# Tuning a nanobody against a VapC family toxin

The target is a bacterial VapC family toxin from a type II toxin-antitoxin system. The site is mostly helical, with hydrophobic side chains lying among charged ones.

Target sequence: MNRVVLLDTGIIGLITNPKRAPESLACNCWLQTLIKAGIRVILPEIADYEVRRELLRANKIKGIKRLDELANSIEYLAITTDAMRKAALFWAQARQQGQII

Starting nanobody: QLQLVESGGGLVQAGGSLRLSCTASGFTFRMGWFRQGPGKEREFVASIRWLTGRTYYADSVKGRFTISRDNAKNTLYLQMNSLKSEDTAVYYCATPTYLPADYDDPDEYDYWGKGTRVTVSS

The predicted pose of the binder on its target:
Amino acid sequence: MNRVVLLDTGIIGLITNPKRAPESLACNCWLQTLIKAGIRVILPEIADYEVRRELLRANKIKGIKRLDELANSIEYLAITTDAMRKAALFWAQARQQGQII
Amino acid sequence: QLQLVESGGGLVQAGGSLRLSCTASGFTFRMGWFRQGPGKEREFVASIRWLTGRTYYADSVKGRFTISRDNAKNTLYLQMNSLKSEDTAVYYCATPTYLPADYDDPDEYDYWGKGTRVTVSS
Repeated sequence: MNRVVLLDTGIIGLITNPKRAPESLACNCWLQTLIKAGIRVILPEIADYEVRRELLRANKIKGIKRLDELANSIEYLAITTDAMRKAALFWAQARQQGQII
Repeated sequence: QLQLVESGGGLVQAGGSLRLSCTASGFTFRMGWFRQGPGKEREFVASIRWLTGRTYYADSVKGRFTISRDNAKNTLYLQMNSLKSEDTAVYYCATPTYLPADYDDPDEYDYWGKGTRVTVSS
């Protein structure tokens, strides 16, 4: 498996936007395309936490439900020492090889 | 451009069974079955999370209906057992283009089949 995409808080924020903002719809379509292509799309727990914290603060109930749907649909990278070290490796590899997205 | 085609509807006596199919040109995160009885609003029947296969049912059909999918054929199924006259409706399959917040809300679904009629006689 040569391609991995880690979702950041900006992308997750767009994915959890409750409606038809053009950027949010485009982001959802992009995500579906990656998944259909068999690309490993990973939701890091730290990004989940950061987005969830803001959604709770702003009382965005549908956003929370969308975040839950995402977390239960794709690969989830829990906060552990091993997971944080793997995330660092993925970041460094992308910078060194130009593999992104 | 996503196309959904239902089949398998028909007339059946109460207590009988039917299996509905929905063939799709592609799938997203979730597919669902909805139905609309005479003079009623469209109501949720069942949905399945495409990637994990997790299923969700309306209370009125739990234990009697089973939703499933065949990933290789891009086909959604609804096995309906122990049919009652109350199950008489046009049945629709549907899918969203967007990651849904509420699996049982028709407004979360953007693509709809034309429907297949199920009539349950007493």

All structures and outcomes here are computed predictions, and none comes from an experiment. Numbering runs sequentially along each chain, without an antibody scheme.

At the start, binder R30 and R49 form salt bridges with target E69, while binder D102, E108 and D110 meet the target's basic R20, K62, K65 and R66. Each variant mutates the template, the best nanobody so far.

## 1. F29->L and Y98->L

I'd call F29->L with Y98->L a predicted winner for binding the target. L29 only grazes the target, where F29 rested against L31, Q32 and I35. L98 gives up tyrosine's hydrogen bond to the target K19 backbone and lies against R20, L25 and N28. These contacts don't readily explain the gain, and neither mutation is tested alone. Both enter the template.

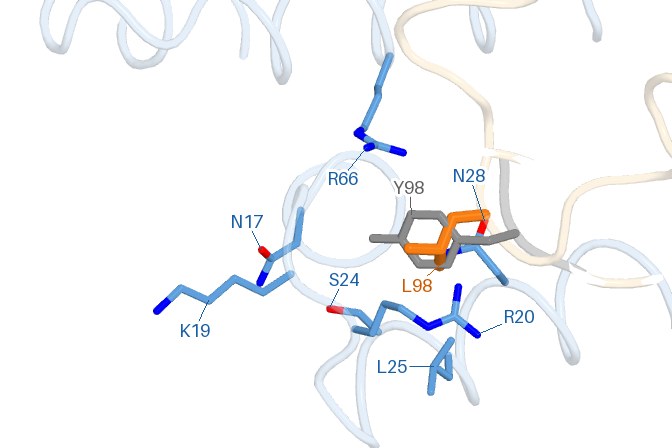
Y98->L near target R20, L25 and N28, with the old side chain gray, the new one orange and target residues blue. These views use one predicted model apiece and draw its polar contacts as dashes; the discussion ignores those that don't recur across predictions.

## 2. L98->K

Of the template and the L98->K variant, the better predicted binder is the template. Lysine still touches target L25 and N28, and adds hydrogen bonds to S24 and the N17 backbone. These may not repay the cost of placing a positive charge near target R20.

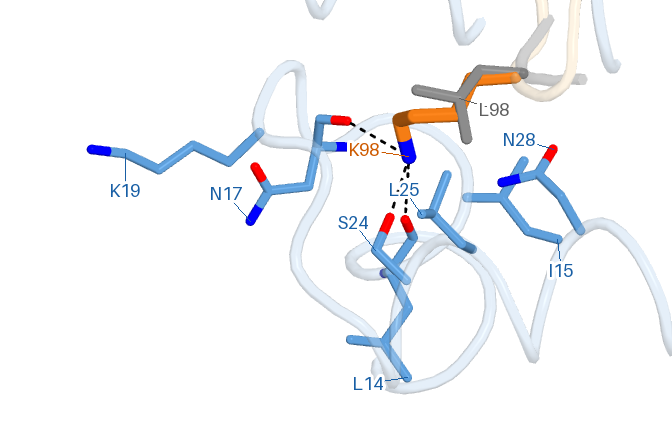
L98->K beside target N17, S24, L25 and N28.

## 3. A101->Q

The mutation is A101->Q, and the predicted effect is a looser hold. Alanine nestles against target K62, K65 and R66, whereas the glutamine variant cannot be placed reliably. A longer side chain may simply lack room.

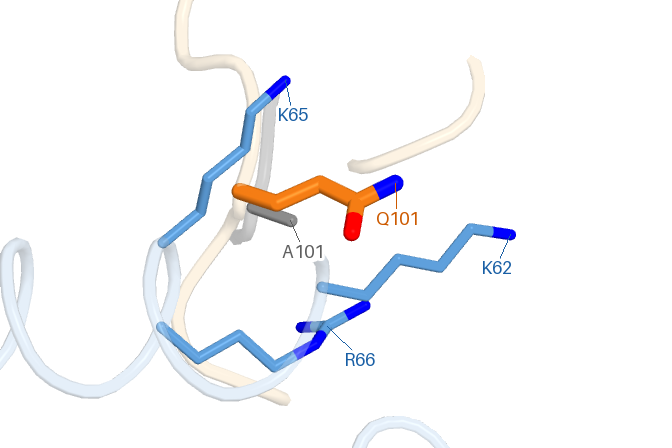
A101->Q with target K62, K65 and R66.

## 4. L98->G and A101->V

Combining L98->G with A101->V seems to hurt predicted binding badly. No dependable pose emerges, so any reason is tentative. Glycine removes the side chain that met target R20, L25 and N28, while branched valine may crowd the space alanine occupied.

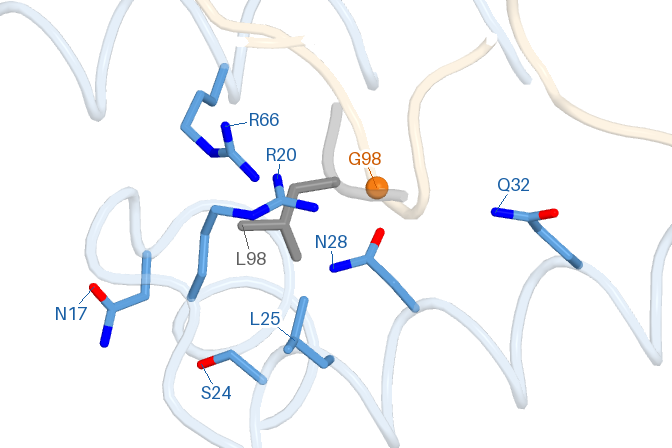
L98->G with target R20, L25 and N28.

## 5. R49->K

According to the prediction, the R49->K variant binds worse than the template. Lysine keeps the salt bridge to target E69 and the contact with N72, even adding a hydrogen bond to the latter's backbone. The contacts leave the loss unexplained, though it suggests that charge alone cannot replace arginine's broad, flat tip.

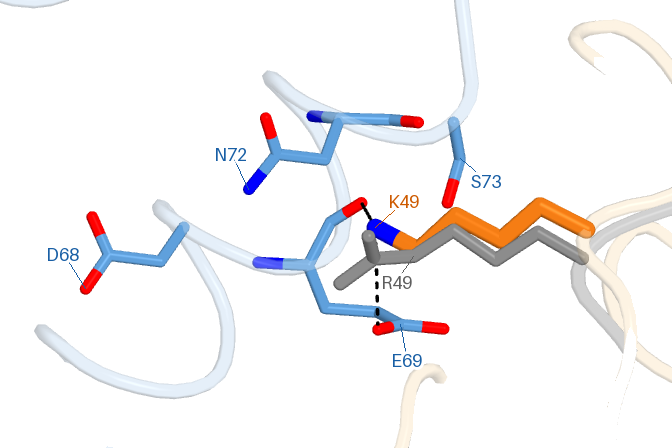
R49->K near target E69, N72 and S73.

## 6. T97->E and P100->N

After T97->E and P100->N, the nanobody is predicted to hold on more tightly than the template does. E97 retains threonine's backbone hydrogen bond to target Q32. Where proline only leaned on target E69, N100 hydrogen-bonds to N28 and the backbones of I15 and R66, and also touches L70.

The pose shifts, with binder T52 reaching the target N72 backbone and binder L99 leaving target I15 and R66. Asparagine's amide plausibly suits these polar partners, but its effect cannot be separated from that of E97. Both mutations carry forward.

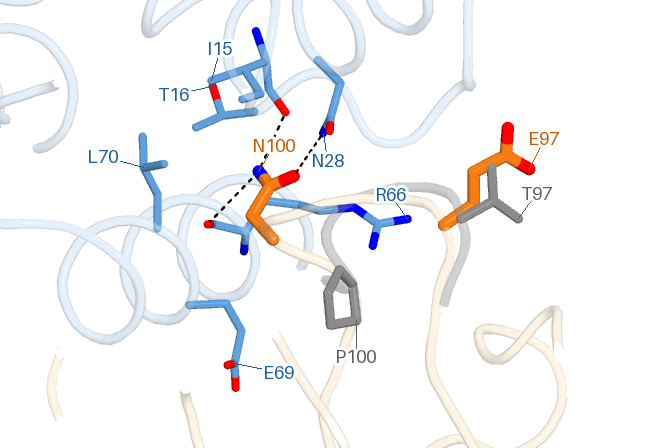
P100->N and T97->E, with the old binder laid onto the new pose, near target I15, N28 and R66.

## 7. L29->Y

I'd call L29->Y a loser for predicted binding. Tyrosine preserves leucine's contacts with target Q32 and I35 and adds a hydrogen bond to the Q32 backbone. Elsewhere, binder L98 loses target L25, and binder L99 trades target Q32 for I35. The larger ring may unsettle the packing around it.

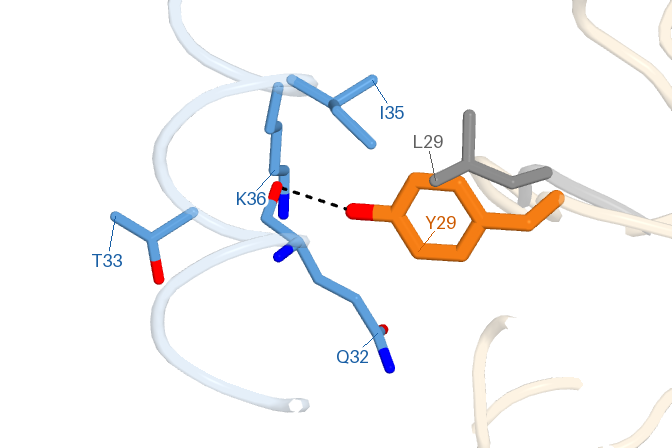
L29->Y beside target Q32, I35 and K36.

## 8. T52->Y and D104->W

Between the template and the variant with T52->Y and D104->W, the prediction prefers the template. Y52 reaches target E75 but abandons threonine's contacts along N72, S73 and I74. W104 forfeits a salt bridge to target K65 and finds no lasting partner. Either loss could be responsible.

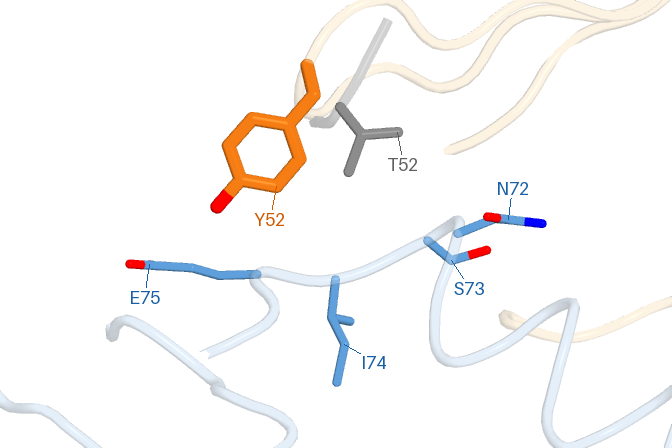
T52->Y alongside target N72, S73, I74 and E75.

## 9. L29->Q and E108->Q

The mutations are L29->Q and E108->Q, and the computed hold is far looser. Q29 still meets target Q32 and I35, but brings a polar group to a partly hydrophobic patch. Q108 reduces a salt bridge with target R66 to a hydrogen bond. The partners remain, yet both chemical matches are probably poorer.

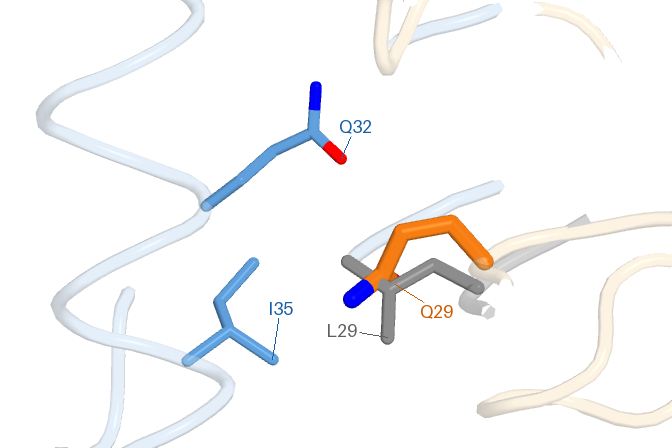
L29->Q against target Q32 and I35.

## 10. R49->L and N100->V

Pairing R49->L with N100->V seems to do great harm to modelled binding. Leucine stays beside target S73 but cannot form the salt bridge to E69. Valine sits against target I15, R66 and L70 and bonds to R66 through its backbone, but its side chain cannot hydrogen-bond. Hydrophobic contact appears a poor substitute for the lost polar interactions.

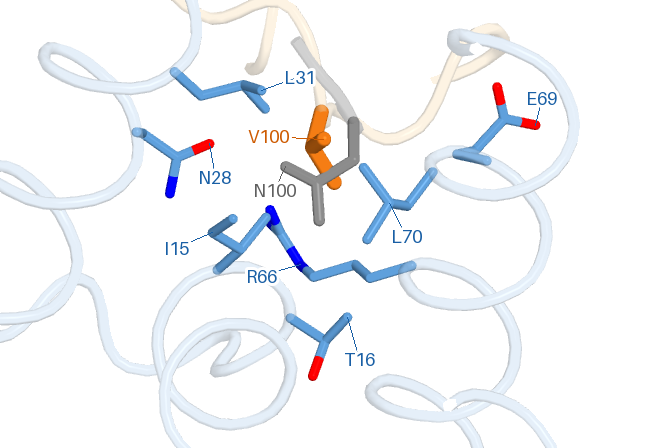
N100->V among target I15, N28, R66 and L70.

## 11. N100->V and Y103->P

The prediction has the variant with N100->V and Y103->P binding worse than the template. Valine again loses the hydrogen bonds to target I15 and N28, while proline, like tyrosine, touches target E69. A second setback with valine hints that asparagine matters, although proline could also strain the binder's loop.

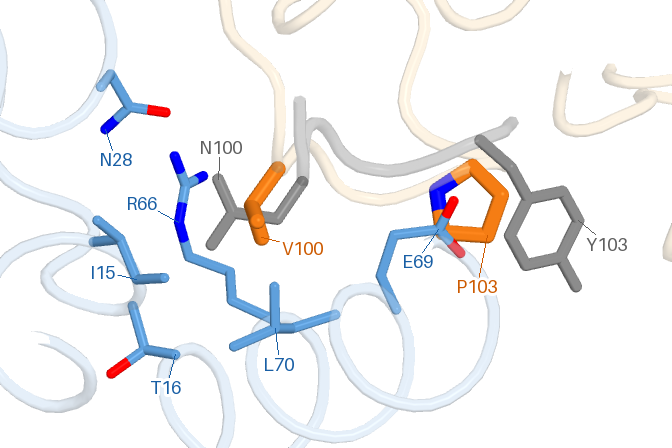
N100->V and Y103->P with target I15, N28, R66 and E69.

## 12. R49->H and L99->T

After R49->H and L99->T, the nanobody is expected to grip far more loosely than the template does. Its placement is uncertain. Histidine, shorter and mostly neutral, is unlikely to reproduce arginine's salt bridge to target E69, and threonine offers less hydrophobic surface where leucine met target Q32, S73 and I74.

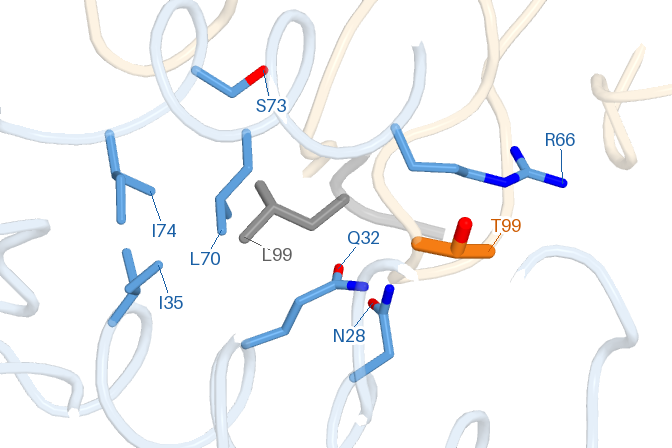
L99->T, with the variant laid onto the earlier design's pose, near target Q32, S73 and I74.

## 13. L99->H and Y103->R

I'd call L99->H with Y103->R a heavy loser in the prediction. There is no trustworthy pose to inspect. Histidine may be too polar for leucine's place beside target I74, while arginine replaces the ring resting on target E69 with a charge near the target's basic residues.

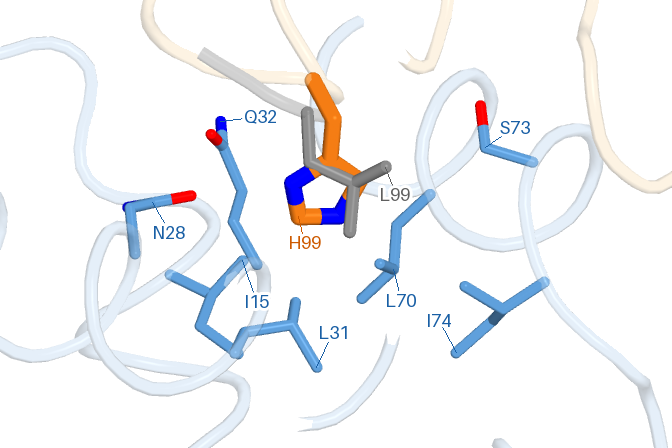
L99->H among target N28, Q32, L70 and I74.

## 14. F27->Q and Y103->R

Comparing the F27->Q and Y103->R variant with the template, the better modelled binder is the template. Q27 keeps phenylalanine's contact with target K36. R103 gains a salt bridge to target E69 but approaches the positive K65, and binder N100 loses its hydrogen bond to the target R66 backbone. Repulsion and disruption may outweigh the new attraction.

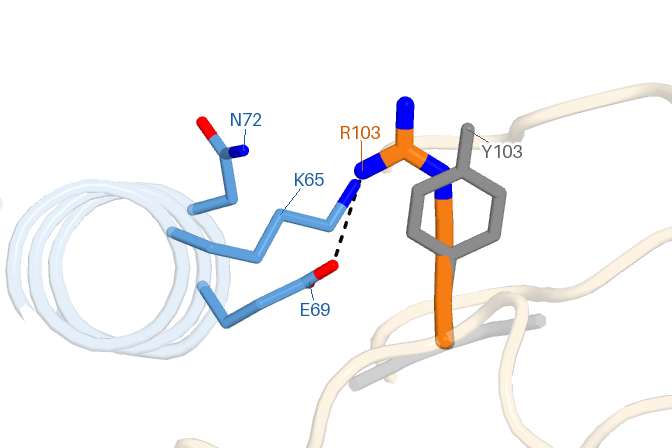
Y103->R near target K65, E69 and N72.

## 15. L51->N and Y103->N

The mutations are L51->N and Y103->N, and the predicted hold is about the same. N51 keeps target I35, exchanging contact with I74 for a hydrogen bond to the S73 backbone. N103 swaps packing against target E69 for a backbone hydrogen bond to it. Gains and losses may cancel, and the template stays unchanged.

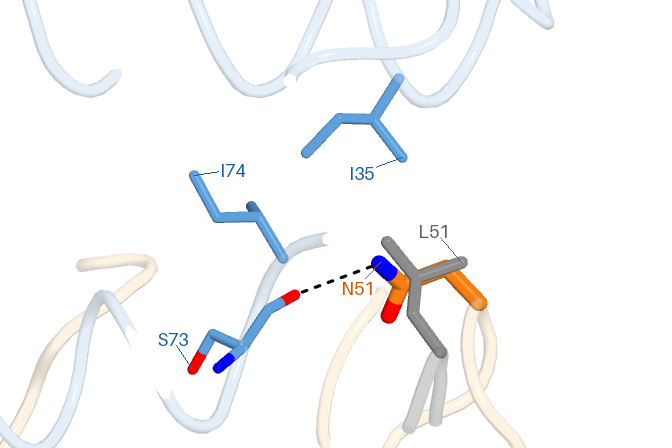
L51->N beside target I35, S73 and I74.

## 16. D102->W

The D102->W mutation seems to help predicted binding. Aspartate touched target K65 and formed a salt bridge with R66, whereas tryptophan spreads across P18, K62, K65 and R66. Lysine and arginine have long hydrocarbon stems, and covering these and the proline probably outweighs the lost charge pair. The mutation is kept.

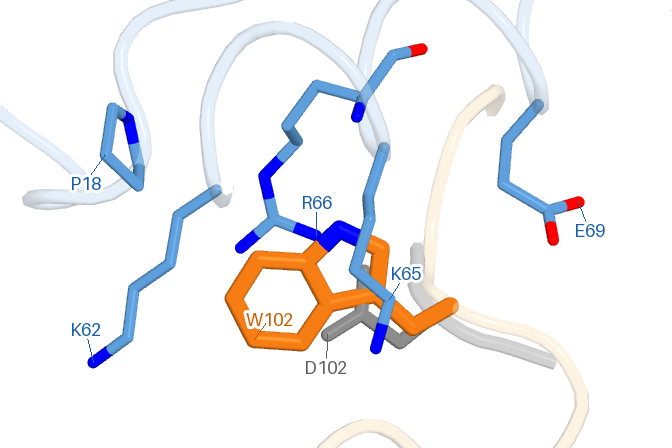
D102->W against target P18, K62, K65 and R66.

## The resulting design

The best design overall is variant 16, which carries F29->L, T97->E, Y98->L, P100->N and D102->W. It is predicted to bind far better than the start, and its interface is modelled with confidence.

Final nanobody: QLQLVESGGGLVQAGGSLRLSCTASGFTLRMGWFRQGPGKEREFVASIRWLTGRTYYADSVKGRFTISRDNAKNTLYLQMNSLKSEDTAVYYCATPELLNAWYDDPDEYDYWGKGTRVTVSS

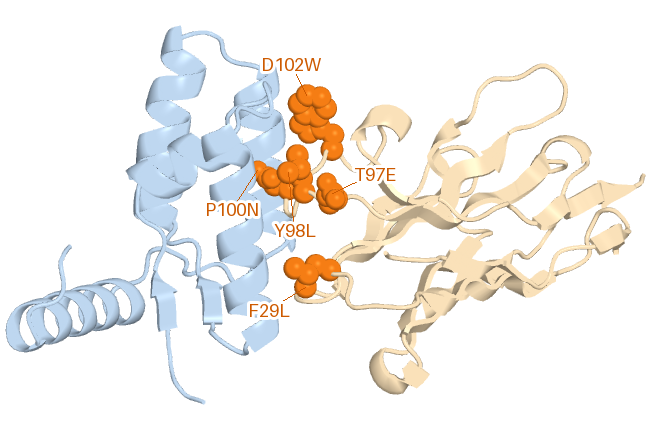
The final complex, with the target pale blue, the binder pale orange and side chains that differ from the start as orange spheres.

## What this target wants from a binder

The predictions favor leucines at binder positions 29, 98 and 99, facing the target surface around N28, Q32 and I35, and tryptophan at 102 over target P18 and the basic stems. They also favor asparagine at 100, introduced together with E97, where it can hydrogen-bond to the target backbone.

Around these, the favored designs keep matched charges: binder R49 against target E69, where even lysine does worse, and binder E108 against target R20 and R66. Binder positions 51 and 103 look more forgiving, tolerating asparagine as a pair.

On the binder, the predictions discourage tyrosine at 29, lysine at 98 and glutamine in place of the small A101. With less certainty, because the mutations came in pairs, they also discourage polar replacements at 99, valine at 100 and arginine at 103. They do not reliably reward an extra hydrogen bond or salt bridge, so weigh each against the packing it displaces and the charges nearby.